Substitutions in an antibody Fv against a Rokubacteria UPF0033 domain-containing protein

Target sequence: MPVMADRKIDCVGLFCPVPILRVRDALRHMQPGQVLEMVSDDPAAPADMQSWAARSGHELVASDRHGPVFRFVVRKSR

Starting Fv: VH: EVKLVESGGGLVKPGGSLKLSCAASGFTFSDYWMSWVRQSPEKRLEWVAEVYLDNEFTYYPDTVTGRFTISRDNAKNILYLEMSSLRSEDTAMYYCTRFLDIRGRILGFDYWGQGTLVTVSA VL: DILLTQSPASLSASVGETVTITCRASENIRSRLAWYQQKQGKSPQLLVYNTDTLEEGVPSRFSGSGSDTQFSLKINTLQPEDFGTYYCQHRYSKVTTFGGGTKLEIK

Predicted structure:
Amino acid sequence: MPVMADRKIDCVGLFCPVPILRVRDALRHMQPGQVLEMVSDDPAAPADMQSWAARSGHELVASDRHGPVFRFVVRKSR
Amino acid sequence: EVKLVESGGGLVKPGGSLKLSCAASGFTFSDYWMSWVRQSPEKRLEWVAEVYLDNEFTYYPDTVTGRFTISRDNAKNILYLEMSSLRSEDTAMYYCTRFLDIRGRILGFDYWGQGTLVTVSA
Amino acid sequence: DILLTQSPASLSASVGETVTITCRASENIRSRLAWYQQKQGKSPQLLVYNTDTLEEGVPSRFSGSGSDTQFSLKINTLQPEDFGTYYCQHRYSKVTTFGGGTKLEIK
């Protein structure tokens, strides 16, 4: 069974930086340790999410691809 | 009524610098992605810079990366383009443009200014 | 690197004729294509976005169609104000690209 996300957001059809900004905004309303899932079909999203997670200090728990769609799982660190 | 007015163009020698400005009115400036698009003397259109709602996210094509800097002042409703190390191929009419954004989907440029001419010549 | 190739580069037509301009993408861009009209001495104006959606105020004699790599702009019953240059444009990920333009001249 996949990890149950505390919140999920759908960013298919949106291009960077929008998916990243939606992740950031969603995390503001979450508690440390909680998990957010985001999906995107922007080919720049994997690299941009990895870079952003590193800079923001949040944990990028998963980064998967299912056909044209990328799935990201982010744990709020603080 | 949406209005975009560019200024700051002129004649400059190769290697020189210019800073363009675009005064925006008739809409909530801080809600919109903004861009610069240029048109060469041969009438080719090229996107050269874009900035999201604040200055944190900016994007450029390889043709101008490292030489051009887009920025915005949301308090004054002004978009800027700082250009350095100018080359003859940068000669163009420079247009300030507003993105058409529908629920985060960027679908084109729905408003264009009148343009400001930049000529790079010895 | 996605290239937009417009054809024809120029076109002569008479008022009342129907014309079609094409735009071919070097890669699949789905439906992410816009069309602009630029009249002599003016800045470009958005005409169609998302392949077939007319911008507000654009006459219904304009229509966009296509998908993936092949797109068209059709102008039925050409009017005097329709002469000028037409550009296609797409945005995919972080990149925006314009076609080379099609100049529509009065015959």

The modelled site centred on the target's Gly13 to Pro17 loop, flanked by Leu21, Arg24 and the stretch from Asp41 to Asp48. Antibody residues are marked HC (heavy chain) or LC (light chain) and numbered sequentially along each chain; unmarked residues are the target's. All structures and changes in binding were computed, not measured. Each mutant was built on and compared with the incumbent, the best design so far.

The first mutant was HC Phe57Met + LC Arg32Met. HC Phe57 had rested on Pro17 and Leu21, and LC Arg32 on Phe15. The prediction was a worse binder. No reliable pose emerged, so neither substitution could be singled out.

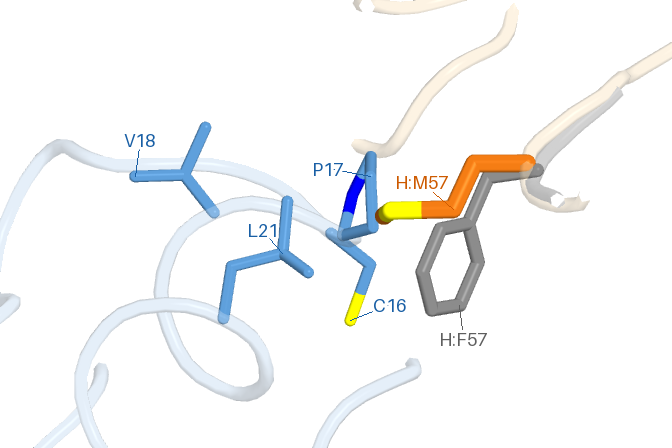
HC Phe57Met laid onto the earlier pose near Pro17 and Leu21, with old side chains gray, new ones orange and target residues blue. Only one of the repeated predictions is pictured each time, with dashes for its possible hydrogen bonds; the description keeps to bonds found in a majority of the models.

LC Arg91Ile replaced an arginine that only grazed Phe15 and Cys16. The mutant was predicted to bind less well than the incumbent. Its placement was uncertain, and such faint original contacts did not explain the loss.

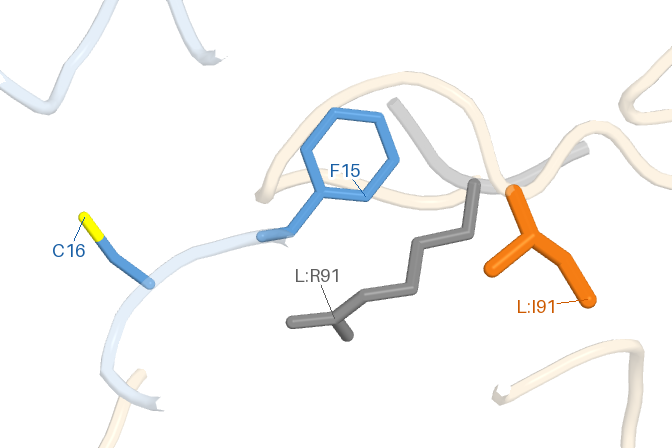
LC Arg91Ile laid onto the earlier pose near Phe15 and Cys16.

HC Trp33Phe + HC Arg105Lys changed a ring lying on Pro17 and an arginine hydrogen-bonded to the Gly13 backbone. The modelled grip loosened. Both substitutions were conservative, yet the pair gave no dependable pose to interpret.

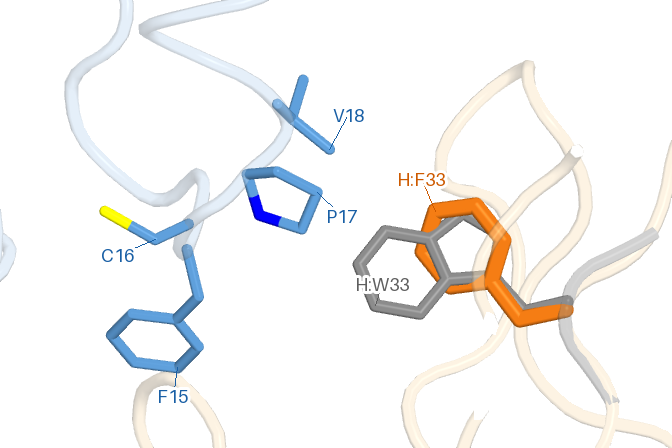
HC Trp33Phe laid onto the earlier pose near Pro17 and Val18.

In HC Gly104Met + LC Ser93Ile, the glycine had brushed Leu14, Val18 and Arg22, while the serine had hydrogen-bonded to Asp42 and touched Pro43. With both present, the hold was expected to weaken. The pose was unresolved, but isoleucine had no hydroxyl to offer Asp42, one possible cost.

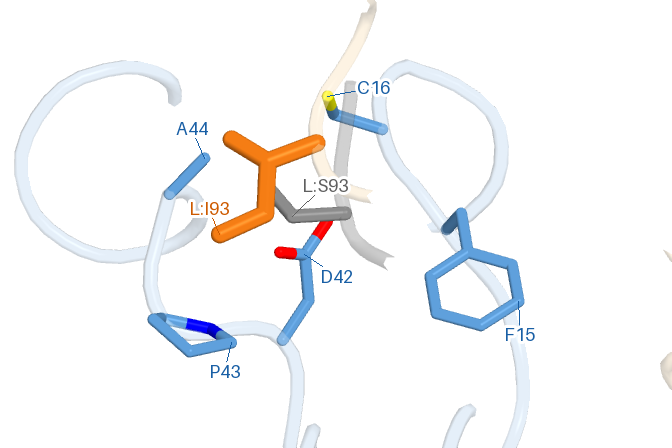
LC Ser93Ile near Asp42, Pro43 and Ala44.

LC Lys94Tyr replaced a lysine that lay against Ala44 and formed a salt bridge with Asp48. Computation pointed to a poorer binder. No trustworthy pose resulted, though losing the positive charge opposite Asp48 was a plausible cause.

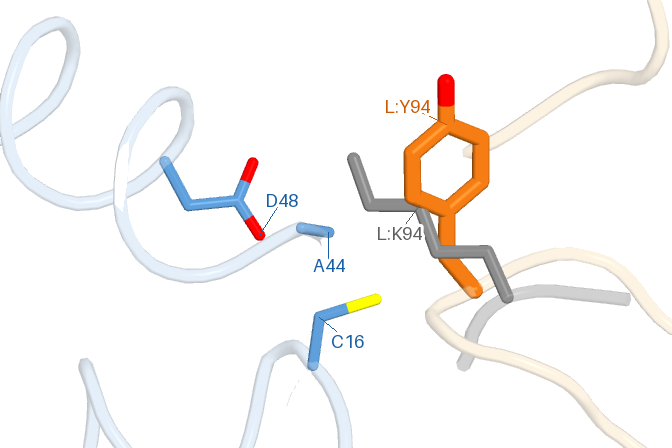
LC Lys94Tyr near Ala44 and Asp48.

HC Leu53Asp + LC Tyr92Phe altered a leucine without steady target contact and a ring set against Phe15 and Pro43. This mutant was predicted to bind better and became the incumbent. HC Asp53 formed a salt bridge with Arg24, and LC Phe92 kept the ring's contacts. HC Phe57 also reached Trp52, while LC Ser93 left Pro43. The new charge pair was an attractive explanation, though not tested alone.

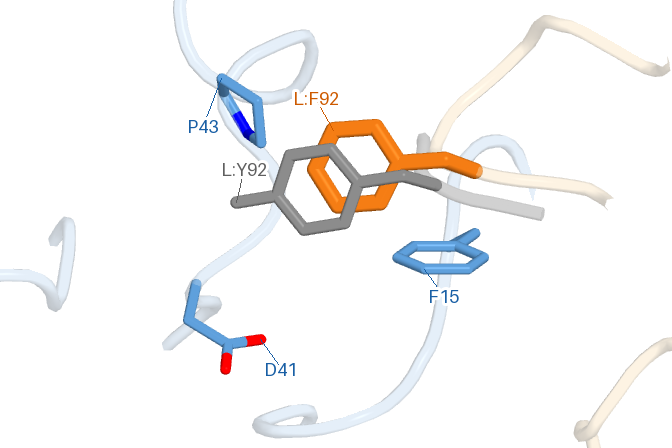
LC Tyr92Phe near Phe15 and Pro43.

HC Asp53Leu + HC Arg103Gly changed the aspartate paired with Arg24 and an arginine that made a backbone hydrogen bond to Arg22. The computed grip slackened. The leucine found no steady partner, and the glycine merely skimmed Leu14 and Arg22. Either lost interaction could have mattered.

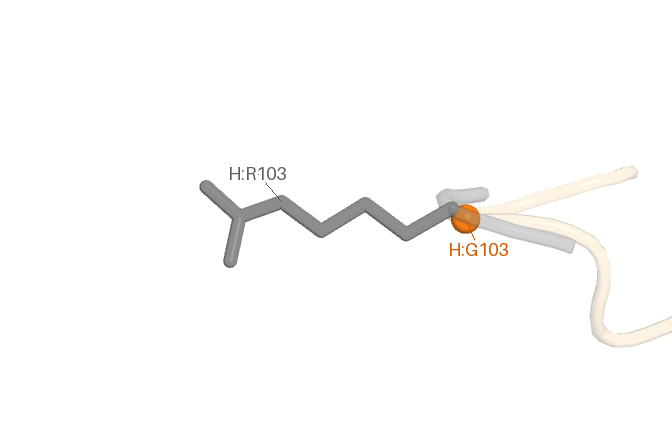
HC Arg103Gly, with no target residue close enough to be drawn.

HC Trp33Phe + HC Tyr52Ala shrank two aromatics at Pro17, which the tryptophan now only grazed and the tyrosine pressed against. The hold was predicted to tighten, and both were carried forward. HC Phe33 nestled against Pro17, Val18 and Leu21, with HC Ala52 at the fringe. HC Asp54 replaced HC Glu56 as a partner of Arg24, and LC Arg32 and LC Arg91 gained hydrogen bonds to the backbones of Gly13 and Cys16, respectively. Since HC Trp33Phe had fared badly in other company, the room left by alanine may have let the phenylalanine settle in.

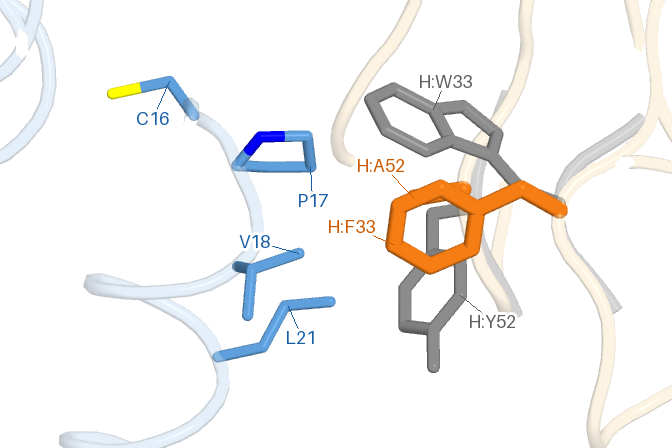
HC Trp33Phe + HC Tyr52Ala near Pro17, Val18 and Leu21.

HC Arg103Lys + LC Arg91Leu replaced the residues hydrogen-bonded to Arg22 and to the Cys16 backbone. The forecast was a far worse binder. Both bonds vanished, leaving only glancing contacts, and LC Ser93 lost Asp42. Leucine's side chain could not donate a hydrogen bond, which probably contributed.

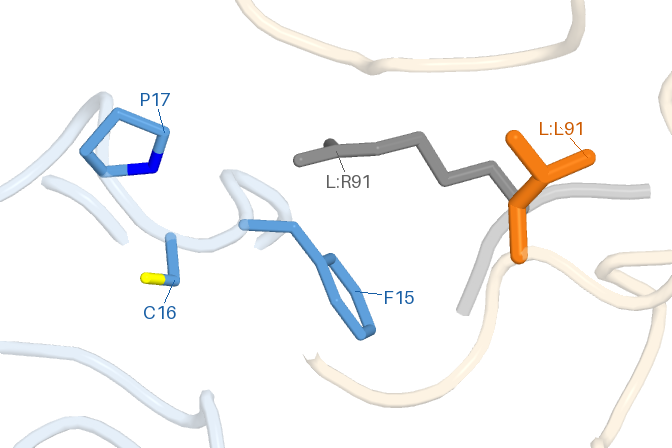
LC Arg91Leu near Phe15, Cys16 and Pro17.

HC Asp53Gly + HC Asp54Asn changed both aspartates bridging to Arg24. The mutant was predicted to bind much less well than the incumbent. Neither new residue held a steady contact. HC Glu56 resumed its salt bridge, but apparently could not replace the two lost charges.

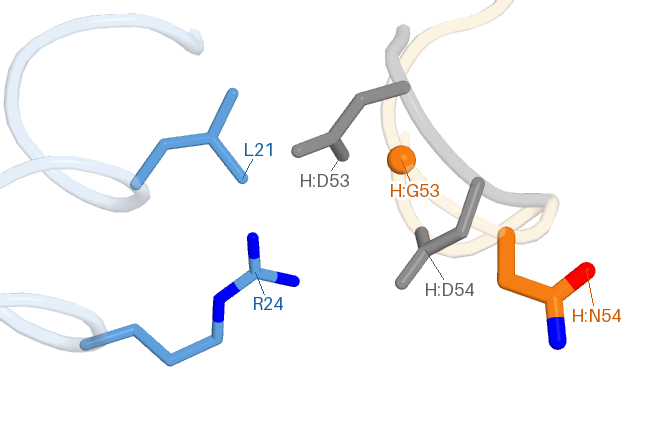
HC Asp53Gly + HC Asp54Asn near Leu21 and Arg24.

HC Phe33Ile + HC Asp53Arg altered the ring on Pro17, Val18 and Leu21 and one partner of Arg24. The modelled grip loosened sharply. With no credible pose, repulsion between the new arginine and Arg24 and poorer packing by isoleucine both remained conjectures.

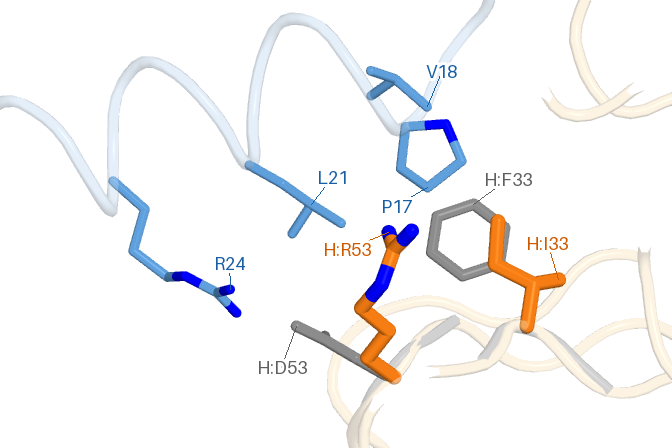
HC Phe33Ile + HC Asp53Arg laid onto the earlier pose near Pro17, Val18, Leu21 and Arg24.

In HC Arg105Tyr + HC Ile106Pro, the arginine had lightly touched Gly13 and Leu14, and the isoleucine had leaned on Val18. Together they were expected to weaken the hold. The tyrosine packed against Gly13 and Leu14, but the proline lost Val18 and may also have constrained the antibody loop.

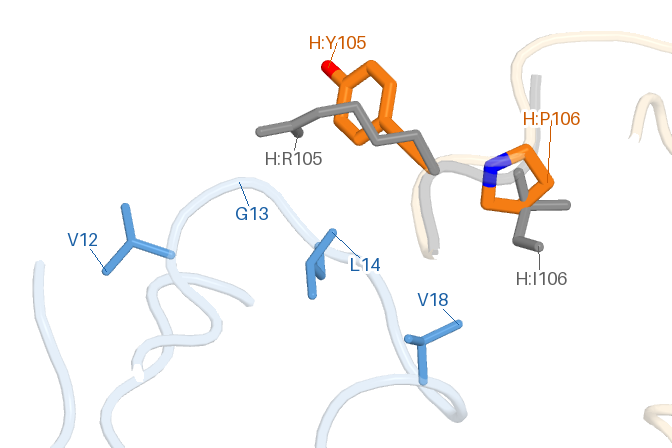
HC Arg105Tyr + HC Ile106Pro near Gly13, Leu14 and Val18.

HC Arg103Leu + LC Ser93Leu replaced the residues hydrogen-bonded to Arg22 and Asp42. The computed verdict was a much poorer binder. Both bonds disappeared, although LC Leu93 packed against Pro43 and Ala44. HC Tyr59 also lost its packing on Cys16, LC Arg32 its bond to Gly13, and LC Lys94 its contact with Ala44, suggesting that added bulk had shifted the interface.

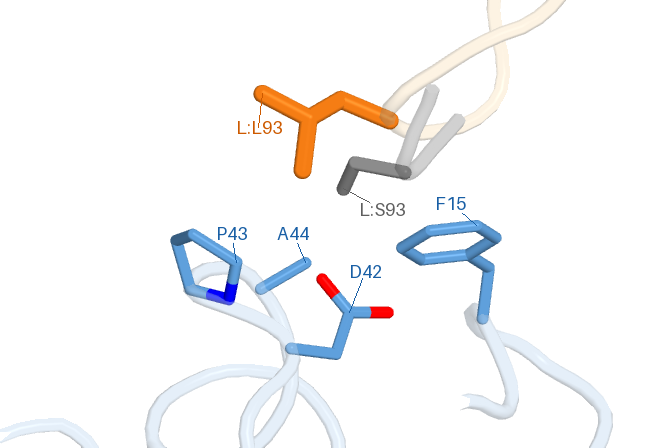
LC Ser93Leu near Asp42, Pro43 and Ala44.

LC Phe92Tyr restored the hydroxyl to the ring on Phe15 and Pro43. The mutant was predicted to bind about as well as the incumbent, which stayed. Its contacts were unchanged, so the hydroxyl seemed immaterial, and HC Leu53Asp became the likelier source of the earlier gain.

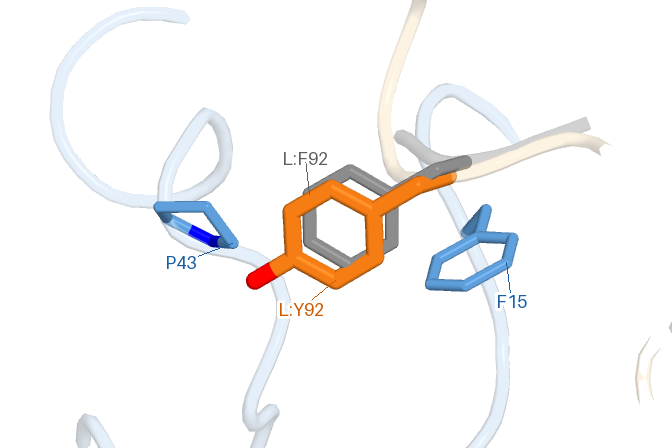
LC Phe92Tyr near Phe15 and Pro43.

HC Glu50Asp + HC Arg103Glu changed a glutamate grazing Pro17 and the arginine bonded to Arg22. The modelled grip neither tightened nor loosened, and the incumbent remained. HC Asp50 made no steady contact, and LC Arg91 lost its bond to Cys16. HC Glu103 kept the backbone bond to Arg22 despite the reversed charge, suggesting that positive charge was dispensable there.

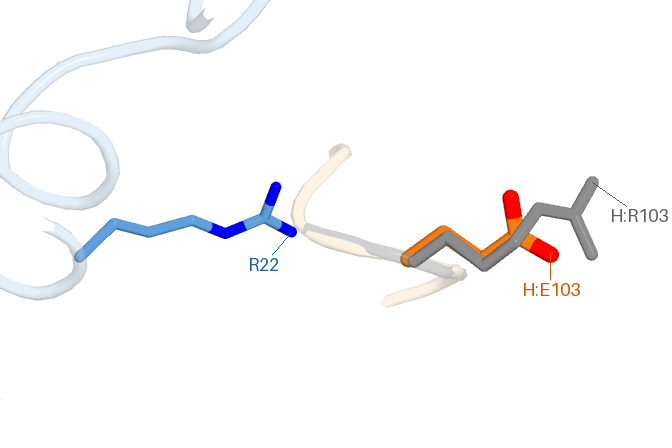
HC Arg103Glu near Arg22.

LC Ile29Tyr replaced a residue with no steady target contact. The hold was predicted to tighten, and this mutant became the incumbent. The tyrosine made no steady contact either. However, neighbouring LC Arg30 regained a salt bridge with Asp41, seen in the starting design, while LC Arg32 let go of Gly13 and Phe15. The effect was presumably indirect, through a repositioned antibody loop.

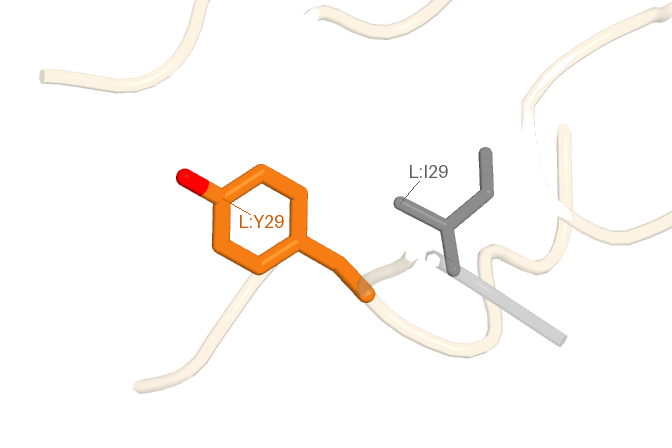
LC Ile29Tyr, with no target residue close enough to be drawn.

LC Arg91Leu + LC Lys94His replaced the arginine bonded to the Cys16 backbone and the lysine on Ala44 and Asp48. The prediction was a far weaker binder. The leucine only brushed Phe15, while the histidine packed against Cys16 and bonded to it backbone to backbone. HC Tyr59 lost its packing on Cys16 and its hydrogen bond to Asp48. The new contacts apparently could not repay these losses, especially the salt bridge.

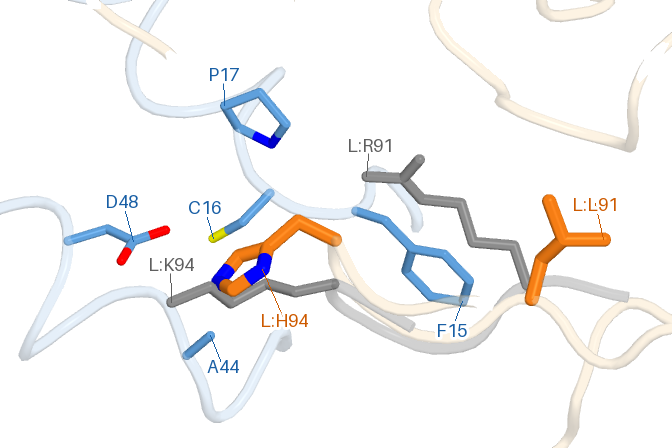
LC Arg91Leu + LC Lys94His near Phe15, Cys16, Ala44 and Asp48.

The best design overall carried HC Trp33Phe + HC Tyr52Ala + HC Leu53Asp + LC Ile29Tyr + LC Tyr92Phe. It was predicted to bind far better than the start, with moderate confidence in its modelled interface.

Final Fv: VH: EVKLVESGGGLVKPGGSLKLSCAASGFTFSDYFMSWVRQSPEKRLEWVAEVADDNEFTYYPDTVTGRFTISRDNAKNILYLEMSSLRSEDTAMYYCTRFLDIRGRILGFDYWGQGTLVTVSA VL: DILLTQSPASLSASVGETVTITCRASENYRSRLAWYQQKQGKSPQLLVYNTDTLEEGVPSRFSGSGSDTQFSLKINTLQPEDFGTYYCQHRFSKVTTFGGGTKLEIK

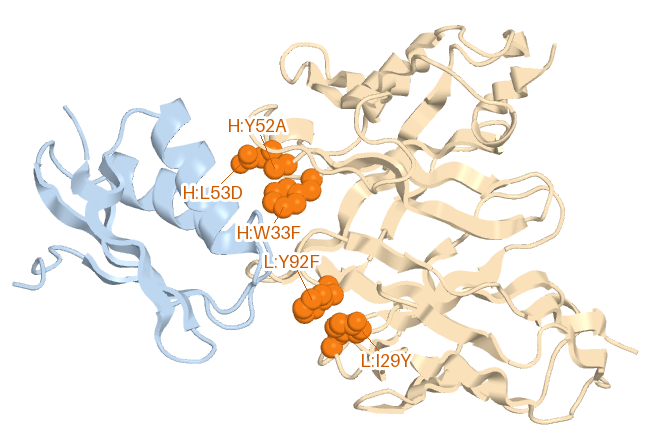
The final complex, with the target pale blue, the Fv pale orange and the substituted side chains as orange spheres.

The predictions favored aromatic cover over the target's hydrophobic patch: HC Phe33, beside a small HC Ala52, on Pro17, Val18 and Leu21; HC Phe57 on Pro17, Ile20, Leu21 and Trp52; and HC Tyr59 on Cys16 and Pro17. HC Ile106 added packing on Val18, and either phenylalanine or tyrosine at LC 92 suited Phe15 and Pro43.

Around that patch, they favored complementary charges: HC Asp53 and HC Asp54 for Arg24, LC Lys94 for Asp48, and LC Arg30, apparently helped by LC Tyr29, for Asp41. Hydrogen bonds completed the rim, from LC Ser93 to Asp42, LC Arg91 to Cys16, HC Arg105 to Gly13, and arginine or glutamate at HC 103 to Arg22. The predictions disfavored removing or reversing the negative charge facing Arg24, giving up LC Lys94, and putting aliphatic side chains at LC 91 or LC 93, although most of that evidence came from paired substitutions.